# Fitting a minibinder to a ribonuclease P protein

A lone aspartate stood among the lysines, arginines and hydrophobic side chains of our binding site. It belonged to the protein component of ribonuclease P from an Omnitrophica bacterium, and facing it was a helical minibinder of 71 residues.

The target sequence: MTKGSFTRKEHLKKNSLIRAVFDKGTPLKAKFITVYILKRKTDTQPNRVAFIIRKRLCDKRAVLRNRFRRVLREAYRRRKHLLSGGHDLIILGATIKKDTKSPVIERELRDVFKKYCKK

The starting binder: QELLELIESFEKSKNPEGLFDYALYLYDNDDDDDSKKTIIEIIKYMRSVVRKNGYSDKVQRAADEALREAQ

Computed backbone of the complex, before any changes:
């Protein structure tokens, strides 16, 4: 899997799958994000991810929410190589701030993924 | 229909902490005021179960936070 790519097949879209990740996924909390990771039982197909931002964090403005999602997506693109295939993920911007930049989130994702893979 | 799935998942879950975040996800993505009010009532129900049945402190904090955030 090449660094920096992100395709539509890597997008977690169905609500039932999102519910399953929130319900049964391993939660890993960092300063600005919380990541839920659910290993699929029987496959190594590409990982799928949803980027979720609470509307309250973006003053309910779609432009700001889309900017926060882009920050999360960019950070994920750069670090997704640390996680093997076969997972469904949620990256939740639980306490992200207006001035939080992608390199900060990238470092949090690196630490989260390394922690998940060792444990 | 998704609200029924939330309630069913909650009642079966051994670790419902993330289902409060799922409830907030549904709240943020629903444009209908009546549906949002229903989601708030479901969060209140979930918190009451968590409080009465002695769930862990982590789950109880997730419940309290979710209700505060559903505004």
């Amino acid at each position: 899997m090449t660094k920096g790519s992100f395709t539509r097949k890597e997008h977690l879209k169905k609500n039932s799958l999102i519910r399953a990740v929130f319900d049964k996924g391993t939660p890993l909390k960092a300063k600005f994000i919380t990541v839920y990771i659910l290993k699929r039982k029987t496959d190594t197909q590409p990982n799928r991810v949803a980027f979720i931002i609470r509307k309250r964090l973006c003053d309910k403005r779609a432009v700001l929410r889309n900017r926060f999602r882009r920050v999360l997506r960019e950070a994920y693109r750069r670090r997704k190589h640390l996680l093997s295939g076969g997972h469904d993920l949620i990256i939740l911007g639980a306490t992200i701030k207006k001035d939080t930049k992608s390199p900060v989130i990238e470092r949090e994702l690196r630490d989260v993924f390394k922690k998940y893979c060792k444990k | 229909q998704e609200l029924l799935e939330l309630i069913e998942s909650f009642e079966k879950s051994k670790n419902p902490e993330g289902l409060f975040d799922y409830a907030l996800y549904l709240y943020d993505n629903d444009d209908d005021d009546d549906s949002k009010k229903t989601i708030i009532e479901i969060i209140k129900y979930m918190r009451s179960v968590v409080r009465k049945n002695g769930y862990s402190d982590k789950v109880q904090r997730a419940a309290d936070e979710a209700l505060r955030e559903a505004q």

Every structure and outcome you will meet here was computed, and none was measured at the bench.

That aspartate, D23, shared a target helix with I18, R19 and F22, while R54, K55 and R56 formed a basic stretch. The binder lay across both, mainly through its second helix. Each candidate was built from the running best and compared with it.

## E5K

We began in the binder's first helix, where E5 lay against target R19 and formed a salt bridge with it. The E5K change was predicted to help binding, and it became the running best. Lysine still touched R19 but gave up the bridge, so the contacts did not explain the gain.

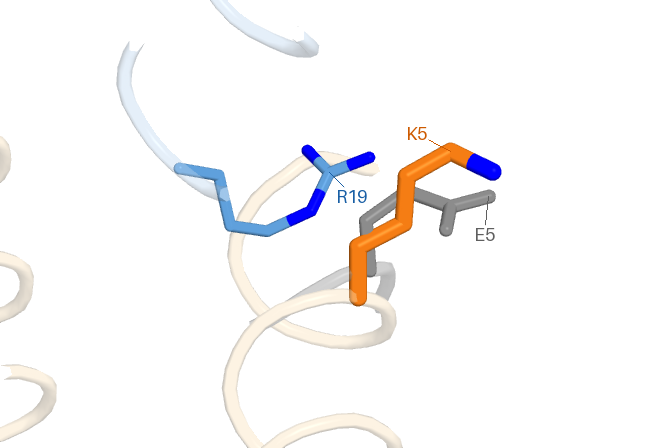
E5K beside target R19, with the old side chain gray, the new one orange and target residues blue. These views use one predicted model apiece and draw its polar contacts as dashes; only those that persist from model to model count as bonds in the text.

## K5E, D30N and D57K

Binder K5 rested on target R19, while loop residue D30 and helix 4 residue D57 had no lasting target contact. From what the model said, these replacements together likely had no effect on binding. The R19 bridge returned, again without evident benefit, and the other positions stayed out of contact. We kept K5.

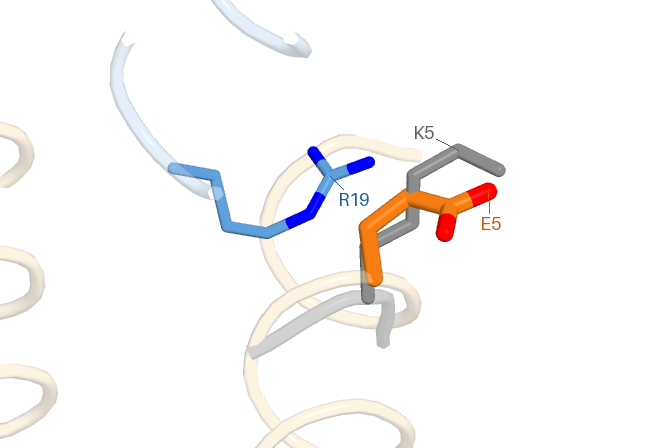
K5E next to target R19.

## K5E, D21E and Y45F

The same reversal next came with replacements at D21, in helix 2, and Y45, in helix 3. Binder D21 touched target F22 and L92 and hydrogen-bonded to Y36; Y45 had no steady contact. By the model's reckoning, this candidate was about as good a binder as the running best, which stayed. E21 kept only F22, and binder E2 lost a bridge to R19. Gains elsewhere, including the restored E5 bridge, may have compensated.

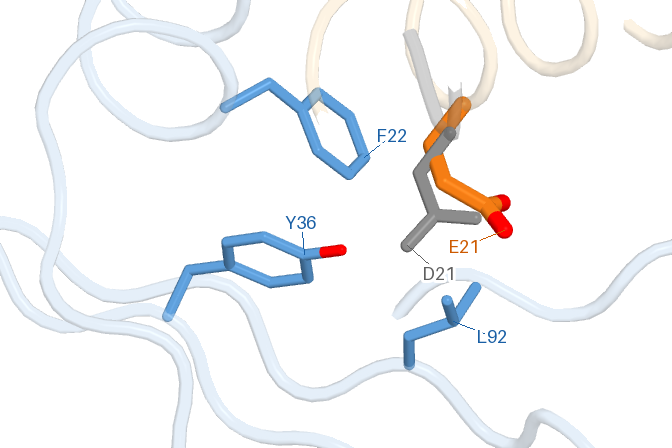
D21E with target F22, Y36 and L92.

## L19K

Binder L19, in helix 2, leaned against target D23. My guess from the prediction was that L19K greatly weakened binding. Yet the lysine formed a salt bridge with D23. Perhaps the leucine's fit was worth more than an attractive charge.

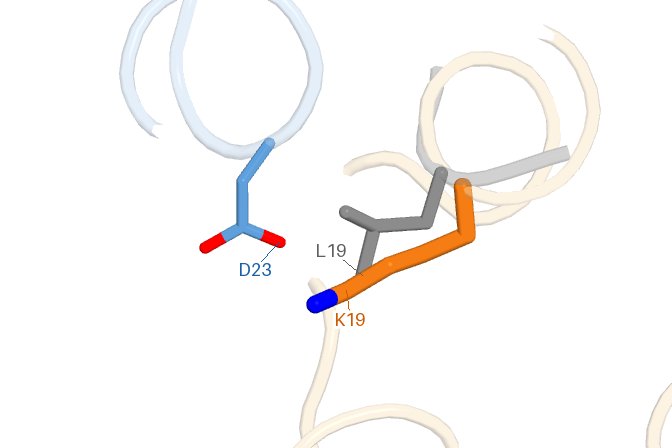
L19K beside target D23.

## L19F

Next, that leucine against target D23 became phenylalanine. The change was predicted to hurt binding badly. The ring found no steady contact, and binder K5 came away from R19, despite new hydrogen bonds to the target backbone. Being hydrophobic was apparently insufficient here; shape seemed to matter.

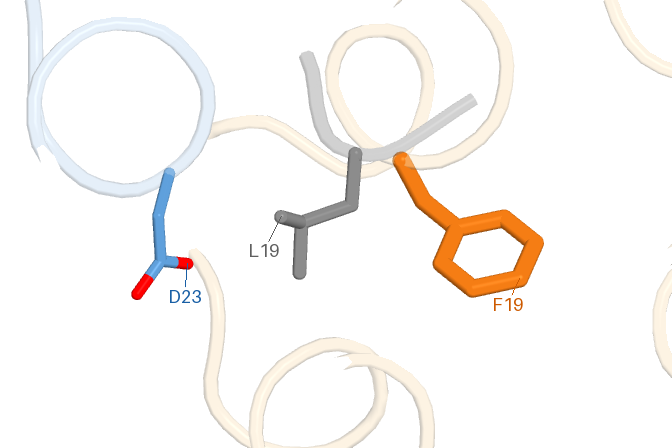
L19F near target D23.

## D31S

Binder D31 reached from a loop to form a salt bridge with target K55. The model suggested that D31S likely left binding unaffected. Serine held no lasting contact, so the bridge seemed dispensable, as exposed bridges often are. The running best stood.

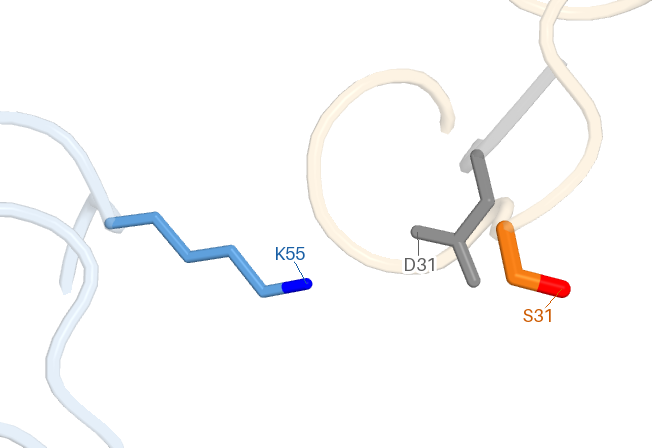
D31S and target K55.

## L24K

Binder L24, in helix 2, lay along target R54. In the model, the L24K candidate bound about as well as the running best, and it was not adopted. Lysine brought like charges together but still lay along the arginine, probably because its hydrocarbon stem could stand in for leucine.

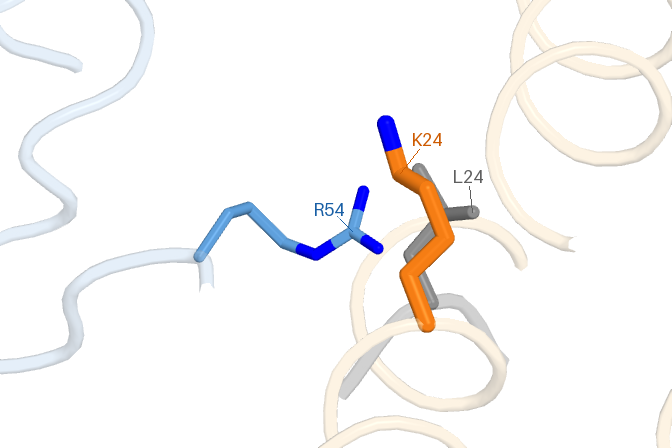
L24K alongside target R54.

## L19F, L24V and D28Q

Binder L19 touched target D23, and L24 touched R54. Further along helix 2, D28 bridged to R54, touched K55 and hydrogen-bonded to its backbone. My reading of the prediction was that this trio weakened binding severely. V24 still met R54, but F19 had no steady contact, Q28 merely rested on K55, and binder E2 and E69 lost bridges to R19 and R54. Since L19F alone had been so costly, the others' share was unclear.

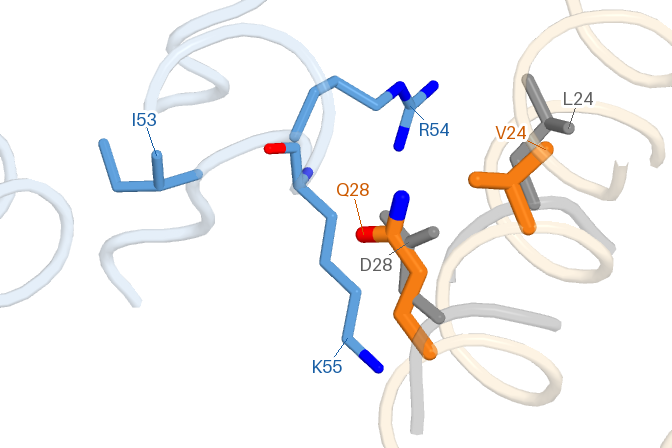
D28Q and L24V with target I53, R54 and K55.

## K5L, L19I and D28Y

Here the outgoing binder residues were K5 on target R19, L19 on D23, and D28 on R54 and K55. The combination was computed to hurt binding greatly. Each newcomer touched the same partners, but tyrosine lost the aspartate's salt bridge and backbone hydrogen bond. That loss, or isoleucine's different branching, could have been responsible.

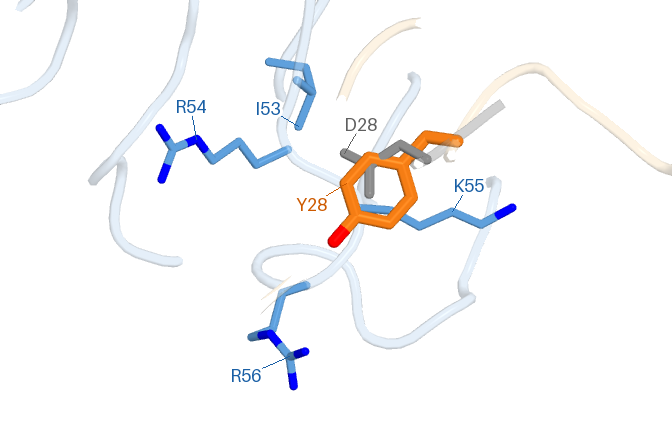
D28Y with target I53, R54, K55 and R56.

## E17Q, D21S and E69R

Binder E17 grazed target P27 and Y36, D21 met F22, Y36 and L92, and E69, in helix 4, bridged to R54 and R56. From what the model said, these replacements likely diminished binding. Q17 lost contact, S21 kept only F22, and R69 faced arginines with a positive charge of its own. Repulsion and thinner packing were both plausible causes.

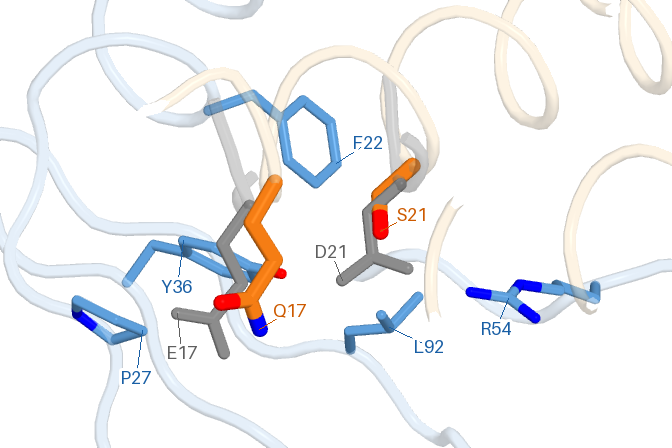
D21S and E17Q with target F22, P27, Y36, R54 and L92.

## Y22F

Binder Y22, in helix 2, nestled against target I18, R19 and F22. By the model's reckoning, Y22F roughly matched the running best. Phenylalanine kept all those partners, suggesting that the ring did the work and the hydroxyl added little. The tyrosine stayed.

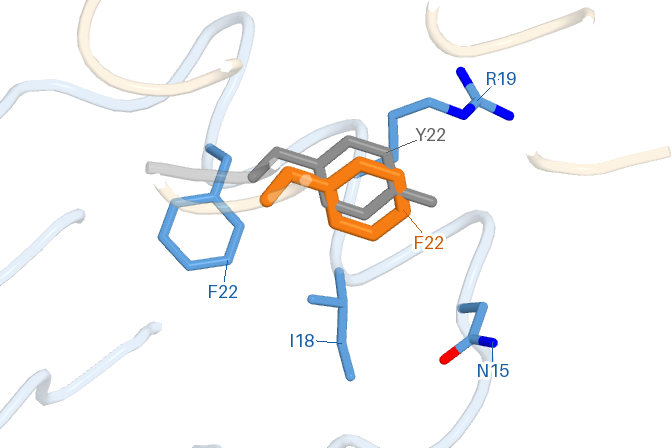
Binder Y22F among target N15, I18, R19 and F22.

## K5Y, E17K and L19D

Binder K5 lay on target R19, E17 brushed P27 and Y36, and L19 met D23. My guess, going by the model, was that this set weakened binding sharply. Y5 kept R19 and K17 skimmed Y36, while D19 put a negative charge beside D23. Repulsion may have contributed, though every candidate lacking L19 had fared very poorly, whatever its charge.

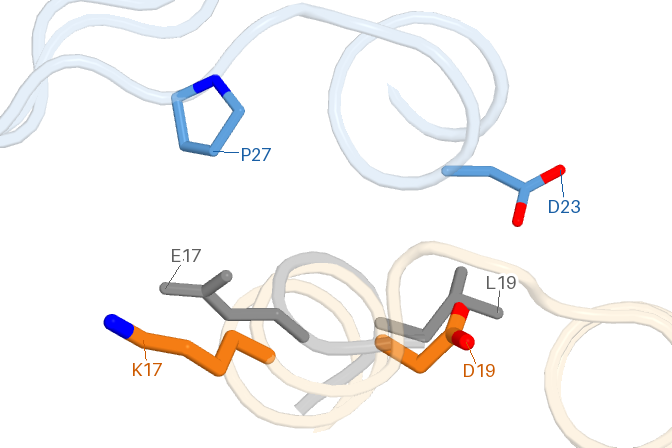
L19D and E17K with target D23 and P27.

## S9Y

Binder S9, in helix 1, made only glancing contact with target R19 and D23. The S9Y change was predicted to hurt binding. Tyrosine settled onto R19 while binder K5 lost contact with it, so the ring may simply have displaced a useful neighbor.

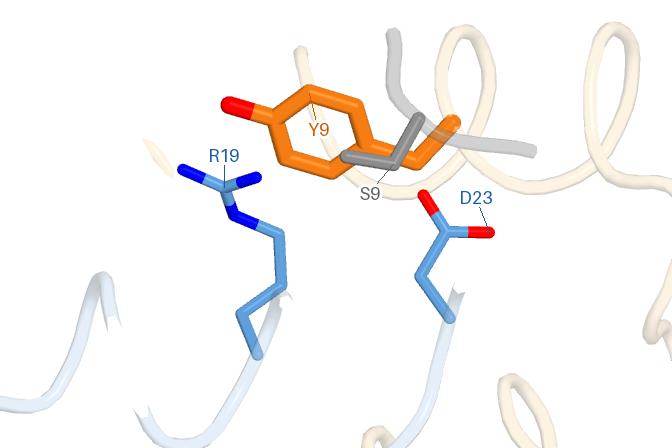
S9Y near target R19 and D23.

## D28W

This replacement isolated binder D28, with its bridge to target R54 and hydrogen bond to the K55 backbone. The model indicated that D28W likely diminished binding. Tryptophan covered both residues but made neither polar bond, and binder D21 and L24 lost touch with L92 and R54. Bulk seemed a poor substitute for a well-placed carboxylate.

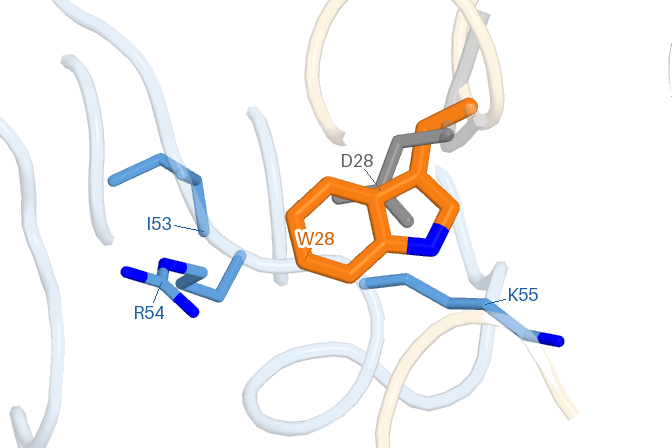
D28W against target I53, R54 and K55.

## S9N

We returned to binder S9, at the fringe of target R19 and D23. The S9N candidate was modelled as a stronger binder and became the running best. Asparagine also only grazed those residues. Binder N15, in a loop, gained a hydrogen bond to the target F22 backbone, but it had done so in losing candidates too, leaving the improvement unexplained.

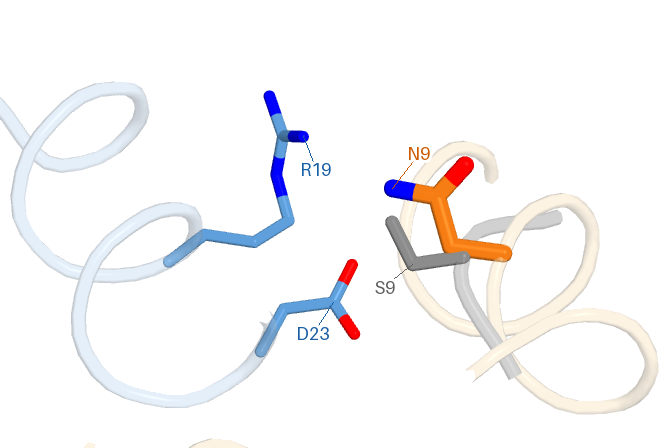
S9N beside target R19 and D23.

## V50A

Binder V50, in helix 3, had no steady contact with the target. I took the prediction to mean that V50A weakened binding. Alanine made no contact either, so the interface offered no explanation; the smaller side chain may have loosened the binder's own packing.

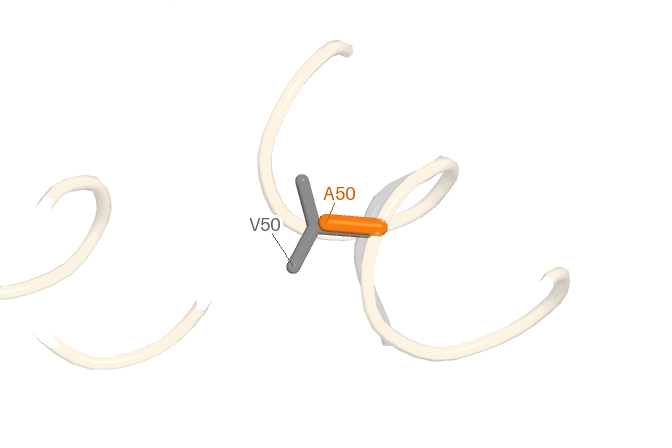
V50A, with no target residue close enough to draw.

## N9R, E11P and D21L

Binder N9 brushed target R19 and D23, E11 in helix 1 had no steady contact, and D21 touched F22 and L92 while hydrogen-bonding to Y36. Together, these replacements were predicted to help binding, and all entered the running best.

R9 formed a salt bridge with D23, although it also approached target K24. L21 lay against F22, Y36 and L92, a greasy patch that plausibly suited leucine better than a charged group. P11 made no lasting contact. In helix 4, binder R68 and E69 gained backbone hydrogen bonds to R56 and R54, while E69 let go of R56. No replacement could be credited alone.

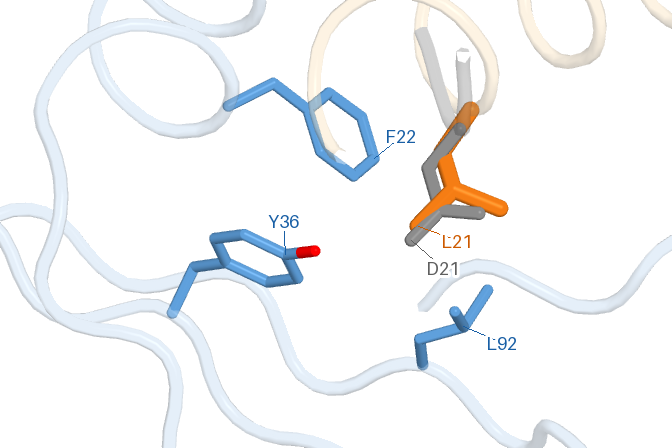
D21L against target F22, Y36 and L92.

## R9N, N15H and Y27E

Binder R9 bridged to target D23, binder N15 touched D23 and hydrogen-bonded to the backbone of F22 and G25, and Y27 in helix 2 skimmed R54. From what the model said, this combination likely diminished binding drastically. It could not be placed on the target with confidence, so there were no new contacts to read. Having seen N9 tolerated, I suspected the loss of the loop asparagine, but could not exclude the other replacements.

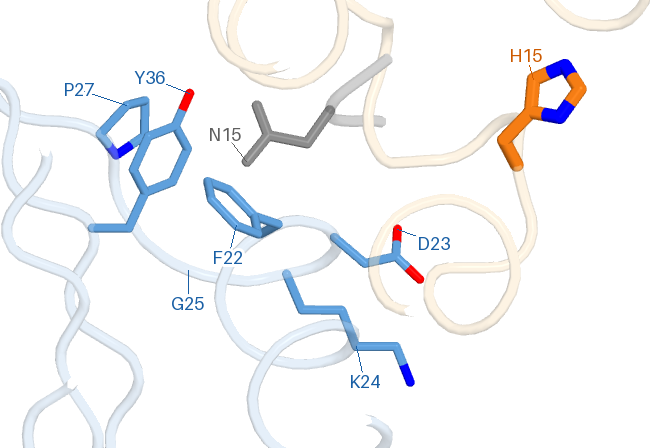
N15H, laid onto the earlier design's pose, with target F22, D23, K24, G25, P27 and Y36.

## What this target wanted

The overall best carried E5K, S9R, E11P and D21L relative to the start. It was predicted to bind far better, with a confidently modelled interface.

Its sequence: QELLKLIERFPKSKNPEGLFLYALYLYDNDDDDDSKKTIIEIIKYMRSVVRKNGYSDKVQRAADEALREAQ

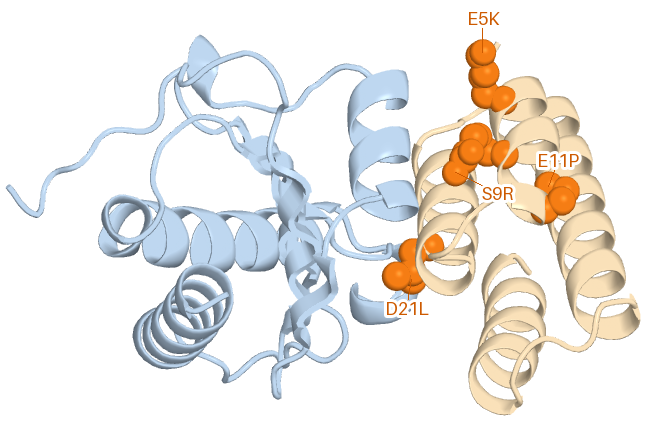
The final complex, with the target pale blue, the binder pale orange and side chains differing from the start as orange spheres.

The predictions favored a hydrophobic center along the binder's second helix: leucine specifically at 19 against target D23, and an aromatic ring at 22 against I18, R19 and F22. The best design also put leucine at 21 on F22, Y36 and L92, and retained Y25, which was never varied, on I18 and I52.

Around that center, they favored aspartate at binder position 28 for target R54 and K55, and lysine at 5. With less certainty, because these were tested only in combinations, they favored arginine at 9 for D23, asparagine at 15 for the target backbone, and glutamate at 69 for R54. Positions 24 and 31 appeared more forgiving.

They argued against replacing binder L19, putting bulky rings at 9 or 28, and shrinking V50. Above all, a salt bridge on this charged surface did not guarantee better predicted binding, and the side chain also had to fit.